A nanobody against bacterial ribosomal protein bL21

The starting design is a nanobody, or single antibody variable domain, modelled against the strands of bL21, a protein of the large subunit of the bacterial ribosome.

Target sequence: MATKKKEITTAVAVIELGGKQFIVKEGDKVESEKLAAKEGDTITVKEVLLVNDGVETKVGTPYIEGASVSLKYDREALGEKVEIRKYKAKSRYRRTTGHRQTKSHLTVTGISLK

Starting nanobody sequence: QVQLVESGGGLVQAGGSLRLSCAASGLSVSRHNMAWFRRAPGKEREFVAAIGADIDFTYYADSVKGRFTISRDHAKNTVSLQMNSLRPEDTAVYYCAADGRLSGAMRLGPDGLDYWGQGTRVTVSA

Folding the sequences together gives this model.
Amino acid sequence: MATKKKEITTAVAVIELGGKQFIVKEGDKVESEKLAAKEGDTITVKEVLLVNDGVETKVGTPYIEGASVSLKYDREALGEKVEIRKYKAKSRYRRTTGHRQTKSHLTVTGISLK
Amino acid sequence: QVQLVESGGGLVQAGGSLRLSCAASGLSVSRHNMAWFRRAPGKEREFVAAIGADIDFTYYADSVKGRFTISRDHAKNTVSLQMNSLRPEDTAVYYCAADGRLSGAMRLGPDGLDYWGQGTRVTVSA
Repeated sequence: MATKKKEITTAVAVIELGGKQFIVKEGDKVESEKLAAKEGDTITVKEVLLVNDGVETKVGTPYIEGASVSLKYDREALGEKVEIRKYKAKSRYRRTTGHRQTKSHLTVTGISLK
Repeated sequence: QVQLVESGGGLVQAGGSLRLSCAASGLSVSRHNMAWFRRAPGKEREFVAAIGADIDFTYYADSVKGRFTISRDHAKNTVSLQMNSLRPEDTAVYYCAADGRLSGAMRLGPDGLDYWGQGTRVTVSA
């Protein structure tokens, strides 16, 4: 059985991007802190903490050497509102009032192990 | 309306085991990323374990690796946390949480999850 990049849609990774950790799989949309990149660029993340390929789990210490996740930079857009709030209820809080930060929107295009 | 209800907490001696259960309604535990968090007295919520949507993917905080196992039961629409070799440091209120997005990346922090249960208390005595 070949050990190269195979069933991409069955692989899941934990990555570090923009100072935050994300569980991602191919096709996922990611909203990250603004990155210095242009729409259409490919971003390669080497800070990969874990990969599960549907069969085995590989765990980094802290990162898996040779692992990477590719993302396409889709666009720059406003993210969720950032405000000081008291947590009282689990509600839909995607309100448009207040201050919003520009965020990077990406799509995961692949998960690679070398 | 999504509801997550934890159960199974209690008092246990160090070295013992507990199994927590999270019953979901209004969402499928098979189709959503699910996680357990905990809050120890005087501390902020911290990540414990996650189980990914659609595939057999699990991820654990370093402090619980090898002792805790997250799993789900599709027929009962529940997520469970088997906690073995419990330590006094595991004393906390344990929360079940879910990502509301079916195809978005899950951020592993309390601000990244859309739905939360009320919590179940676990106390581990020396």

Residues are numbered sequentially along each chain, without an antibody numbering scheme. All structures and all shifts in binding described here are computed predictions, and none has been checked by experiment.

The nanobody meets the target with two of its binding loops. CDR3 lies along the target's strands, where binder residues Ala105, Met106 and Leu108 make backbone hydrogen bonds with target Lys29, Ile23 and Gln21, respectively. Binder Arg107 rests against target Phe22 and Lys20, close to the lysine's positive charge. From CDR2, Phe57 and Tyr59 cover a largely nonpolar patch that includes target Val12, Val14, Ile23 and Leu50, while the backbone of Asp56 hydrogen bonds to target Asn52. Each mutant is compared with the template, the best design up to that point, which at first is the starting design.

Swapping binder Leu108 to Phe in CDR3 gives a mutant that ranks lower. The leucine lies against target Gln21 and Ile23 while its backbone bonds to Gln21. With phenylalanine, the nanobody cannot be placed reliably, so there are no new contacts to interpret. The larger, rigid ring may fit poorly where the backbones come together. Leucine stays.

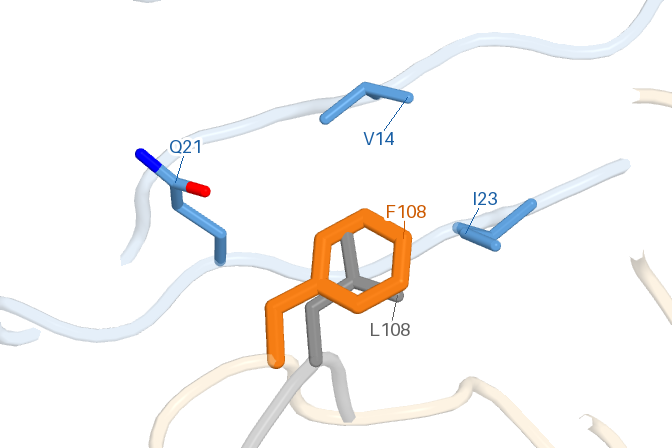
Binder Leu108 to Phe, with the old side chain in gray, the new one in orange, and target Val14, Gln21 and Ile23 in blue. The close-ups each come from a single predicted structure, whose polar contacts are dashed; the text goes by what most predictions agree on, which may be fewer bonds.

Binder Thr58 to Gln, in CDR2, leaves the ranking about the same. Although this position lies between two aromatic interface residues, both threonine and glutamine only graze target Leu50. The longer polar side chain finds no new partner, and the template is unchanged.

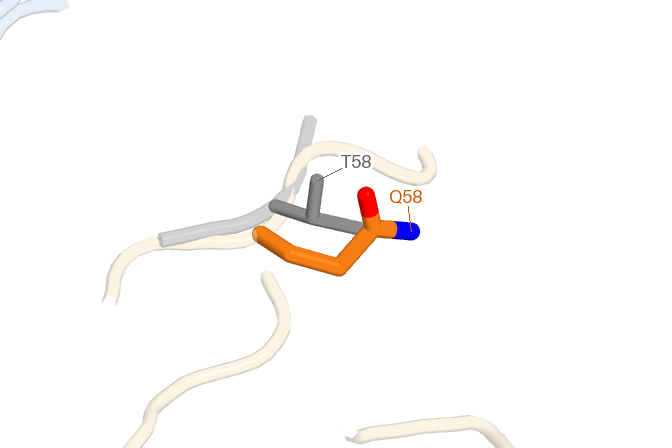
Binder Thr58 to Gln, with no target residue near enough to be drawn.

The mutant with binder Ser103 changed to Thr ranks about level with the template. This CDR3 serine brushes target Gly27, Asp28 and Lys29, whereas threonine makes no consistent contact. A salt bridge appears elsewhere, between binder Asp54 and target Lys25, but brings no evident net benefit. The swap is not kept.

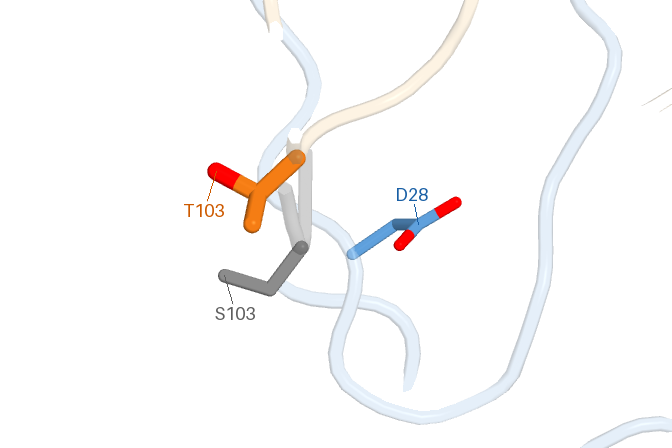
Binder Ser103 to Thr, shown with target Asp28.

With binder Gly104 changed to Ser, the design ranks far higher. The contacts at this position do not explain the gain, since both residues only skim target Asp28 and Lys29. Glycine allows more backbone conformations than any other residue, so serine may help hold CDR3 in a shape suited to the neighbouring target strand. This mutant becomes the template.

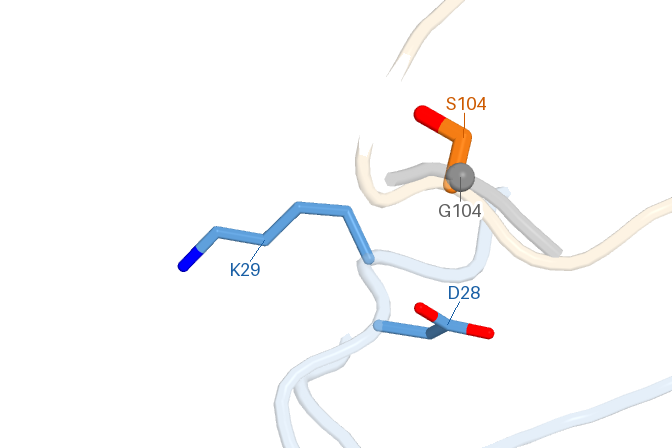
Binder Gly104 to Ser, beside target Asp28 and Lys29.

Changing binder Met106 to Ile produces a mutant that ranks far lower. Both residues bond to the backbone of target Ile23 and lean on that residue, and the mutant even adds a salt bridge from binder Arg101 to target Glu31, so the contacts offer no clear cause. One possibility is that isoleucine, which branches next to the backbone, is awkward in a space that the flexible, unbranched methionine can follow. Methionine is retained.

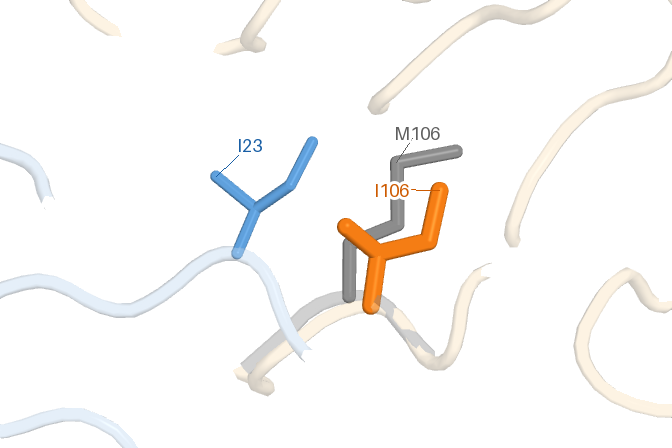
Binder Met106 to Ile, next to target Ile23.

Binder Ser103 to Gly makes no appreciable difference to the ranking. In the present template, Ser103 shares a backbone hydrogen bond with target Lys29, and glycine preserves it. Such a bond needs no side chain, which suggests why the serine hydroxyl is dispensable. The template keeps its serine.

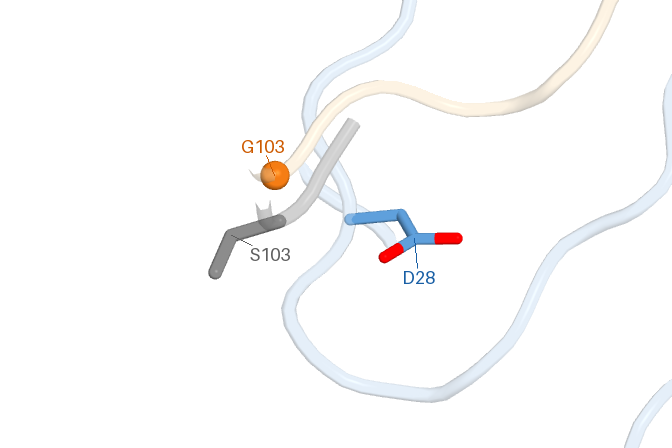
Binder Ser103 to Gly, shown with target Asp28.

A swap of binder Arg107 to Trp ranks lower. Tryptophan lies against target Lys20 and Phe22 just as arginine does, but over in CDR2, binder Phe57 loses its contact with target Val14. Removing a positive charge near a lysine might be expected to help, yet the bulky indole may shift the nanobody enough to outweigh any such relief. Arginine remains.

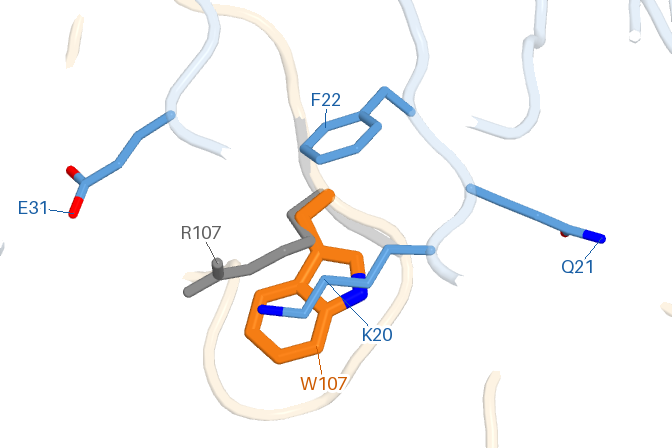
Binder Arg107 to Trp, among target Lys20, Gln21, Phe22 and Glu31.

When binder Ala105 is changed to Ser, the mutant ranks far lower. The alanine methyl group nestles against target Phe22 and Val30, and its backbone pairs with that of Lys29. Serine still hydrogen bonds to the Lys29 backbone but sits against target Val24 and Asp28 instead, and binder Phe57 again loses target Val14. A hydroxyl is costly to strip of water, and this nonpolar spot probably repays that cost poorly. The swap is dropped.

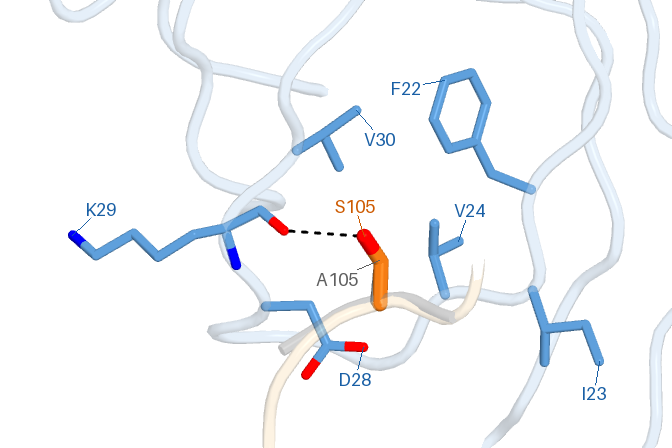
Binder Ala105 to Ser, with target Phe22, Ile23, Val24, Asp28, Lys29 and Val30.

Binder Ser103 to Thr, now made on the template carrying Ser104, ranks lower. The backbone hydrogen bond with target Lys29 survives, so no lost contact accounts for the result. The same swap is neutral beside Gly104, which suggests that a less flexible loop has more trouble accommodating a branched side chain. A swap tolerated in one background need not be tolerated in another, and Ser103 stays.

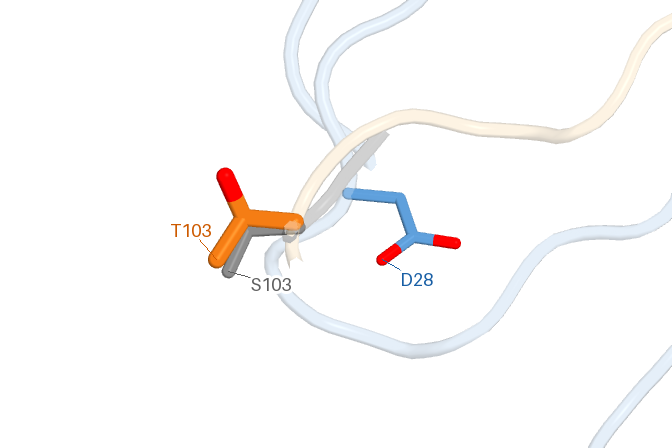
Binder Ser103 to Thr, with target Asp28 nearby.

The mutant carrying binder Ala105 to Leu ranks far lower. In place of alanine's fit against target Phe22 and Val30 and its backbone bond to Lys29, there is no dependable arrangement of the complex. Leucine is nonpolar like alanine, so size is the likely difficulty: a larger side chain could hold the two backbones apart. The template is unchanged.

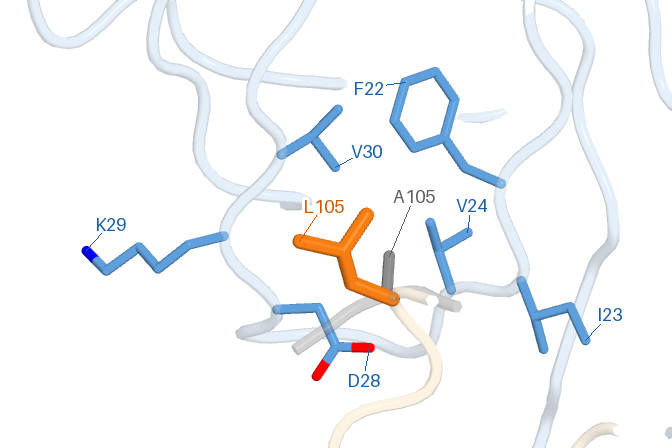
Binder Ala105 to Leu, among target Phe22, Ile23, Val24, Asp28, Lys29 and Val30.

Binder Ala105 to Met also ranks far lower. Again the complex cannot be modelled with confidence, leaving the fate of alanine's contacts uncertain. Methionine is more pliable than leucine, but that does not rescue it. Taken together, the serine, leucine and methionine mutants suggest that this side chain needs to be both small and nonpolar, and alanine is kept.

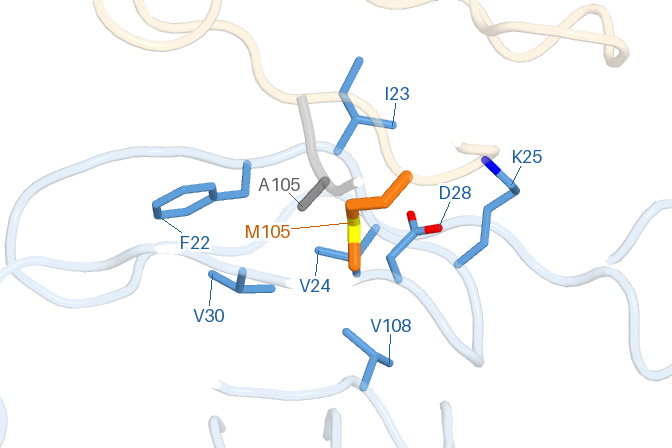
Binder Ala105 to Met, laid onto the template's pose, with target residues including Phe22, Val24, Asp28 and Val30.

In CDR2, changing binder Phe57 to Tyr lowers the ranking. In the template, the phenyl ring touches target Val12, Val14, Ile23, Leu50 and Asn52. Tyrosine keeps these neighbours except for Val14. Its hydroxyl probably suits the mostly hydrocarbon surroundings less well, or nudges the ring from its preferred seat. Phenylalanine stays.

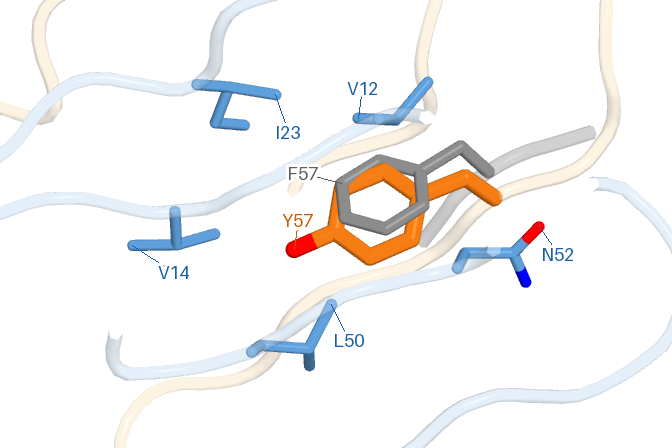
Binder Phe57 to Tyr, with target Val12, Val14, Ile23, Leu50 and Asn52.

Binder Tyr59 to Val ranks far lower than the template. Tyrosine spans target Val14 and Leu50, while valine touches Val14 and Ile23 and no longer reaches Leu50. Binder Phe57 also loses its contact with target Val14. A short nonpolar side chain apparently cannot replace the reach and broad face of the ring, and the swap is not carried forward.

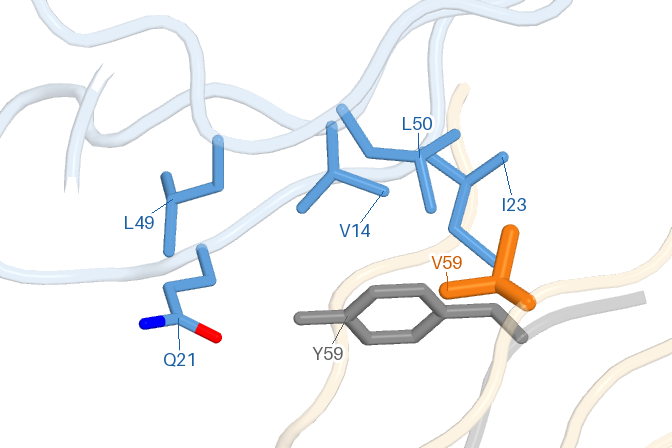
Binder Tyr59 to Val, with target Val14, Gln21, Ile23, Leu49 and Leu50.

Changing binder Gly52 to Leu, in CDR2, gives a mutant that ranks higher. Glycine makes no lasting contact, whereas leucine reaches target Val12, Ile23 and Lys25. Elsewhere, binder Tyr59 gains target Ile23, binder Arg101 forms a salt bridge with target Glu31, and binder Phe57 loses target Val14. The likeliest source of the gain is that leucine fills vacant space beside the nonpolar patch, where even a lysine offers hydrocarbon surface along its chain. Losing the Phe57 contact with Val14 evidently need not lower the rank. This mutant, carrying Leu52 and Ser104, becomes the template.

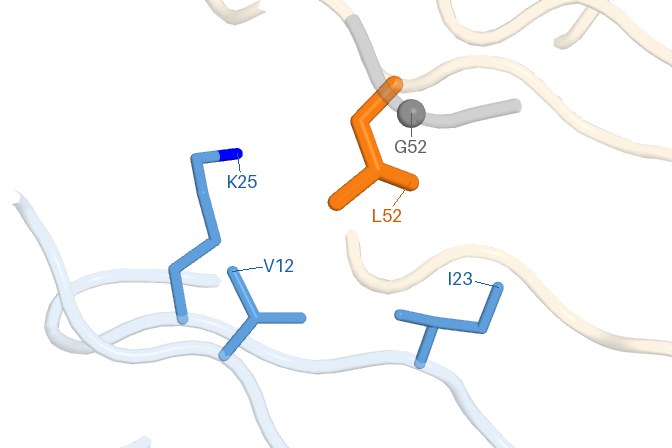
Binder Gly52 to Leu, beside target Val12, Ile23 and Lys25.

The ranking holds about steady when binder Ser104 is changed to Thr. Either residue makes only glancing contact with target Asp28 and Lys29. That fits the idea that replacing glycine here matters through loop shape more than through a particular side-chain contact. Serine is retained.

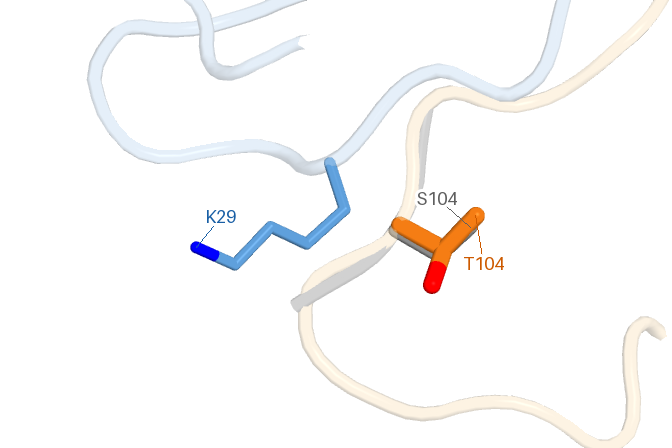
Binder Ser104 to Thr, shown with target Lys29.

Binder Gly109 to Asp, in CDR3, ranks higher. Where glycine has no regular partner, aspartate lies against target Lys20 and forms a salt bridge with it. Binder Arg107 stops resting on that lysine, although their charges remain close. The gain plausibly comes from placing a negative charge beside a target lysine that otherwise faces a positive one. The swap is kept.

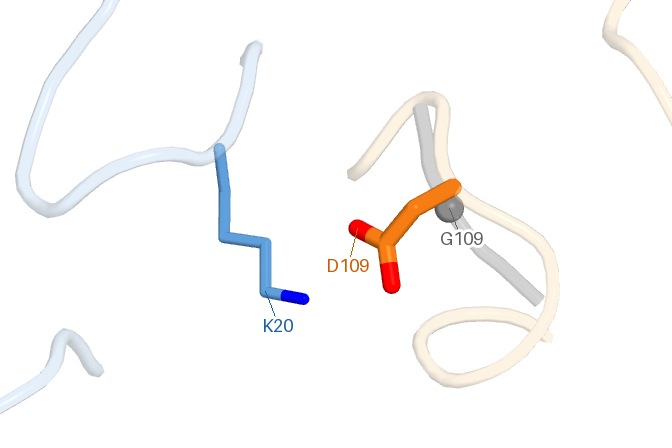
Binder Gly109 to Asp, next to target Lys20.

The best design of the series combines Gly52 to Leu, Gly104 to Ser and Gly109 to Asp. It ranks far higher than the starting design, and its interface is predicted with confidence.

Final nanobody sequence: QVQLVESGGGLVQAGGSLRLSCAASGLSVSRHNMAWFRRAPGKEREFVAAILADIDFTYYADSVKGRFTISRDHAKNTVSLQMNSLRPEDTAVYYCAADGRLSSAMRLDPDGLDYWGQGTRVTVSA

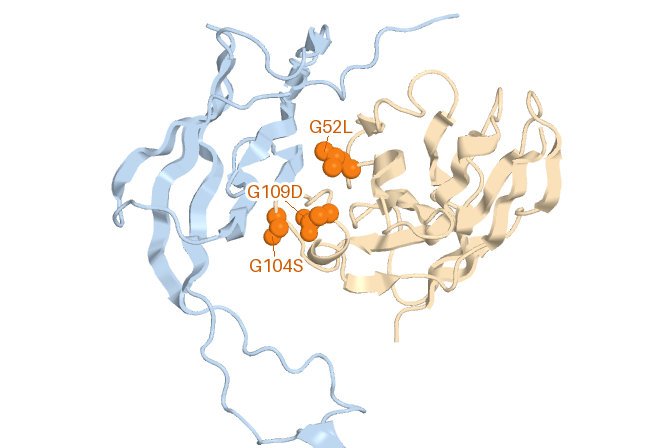
The whole final complex, with the target in pale blue, the binder in pale orange, and the side chains that differ from the starting design as orange spheres.

Against this face of bL21, the predictions favor a CDR3 that pairs its backbone with the target's strands, through binder positions 103 and 105 at target Lys29, 106 at Ile23 and 108 at Gln21. Along that stretch of the binder they favor a small, nonpolar alanine at 105, an unbranched methionine at 106, arginine over tryptophan at 107 and leucine over phenylalanine at 108. Serine or glycine serves at 103, serine or threonine at 104, and an aspartate at 109 complements target Lys20. In CDR2 they favor broad coverage of target Val12, Val14, Ile23 and Leu50, supplied by an aliphatic leucine at 52 and the aromatic rings of Phe57 and Tyr59, while position 58 appears to matter little.

The predictions weigh most heavily against bulk or a hydroxyl at binder position 105, isoleucine at 106, a short side chain at 59 and glycine at 104. They also disfavor larger rings at 107 and 108, a hydroxyl on the ring at 57, and threonine at 103 once serine occupies 104.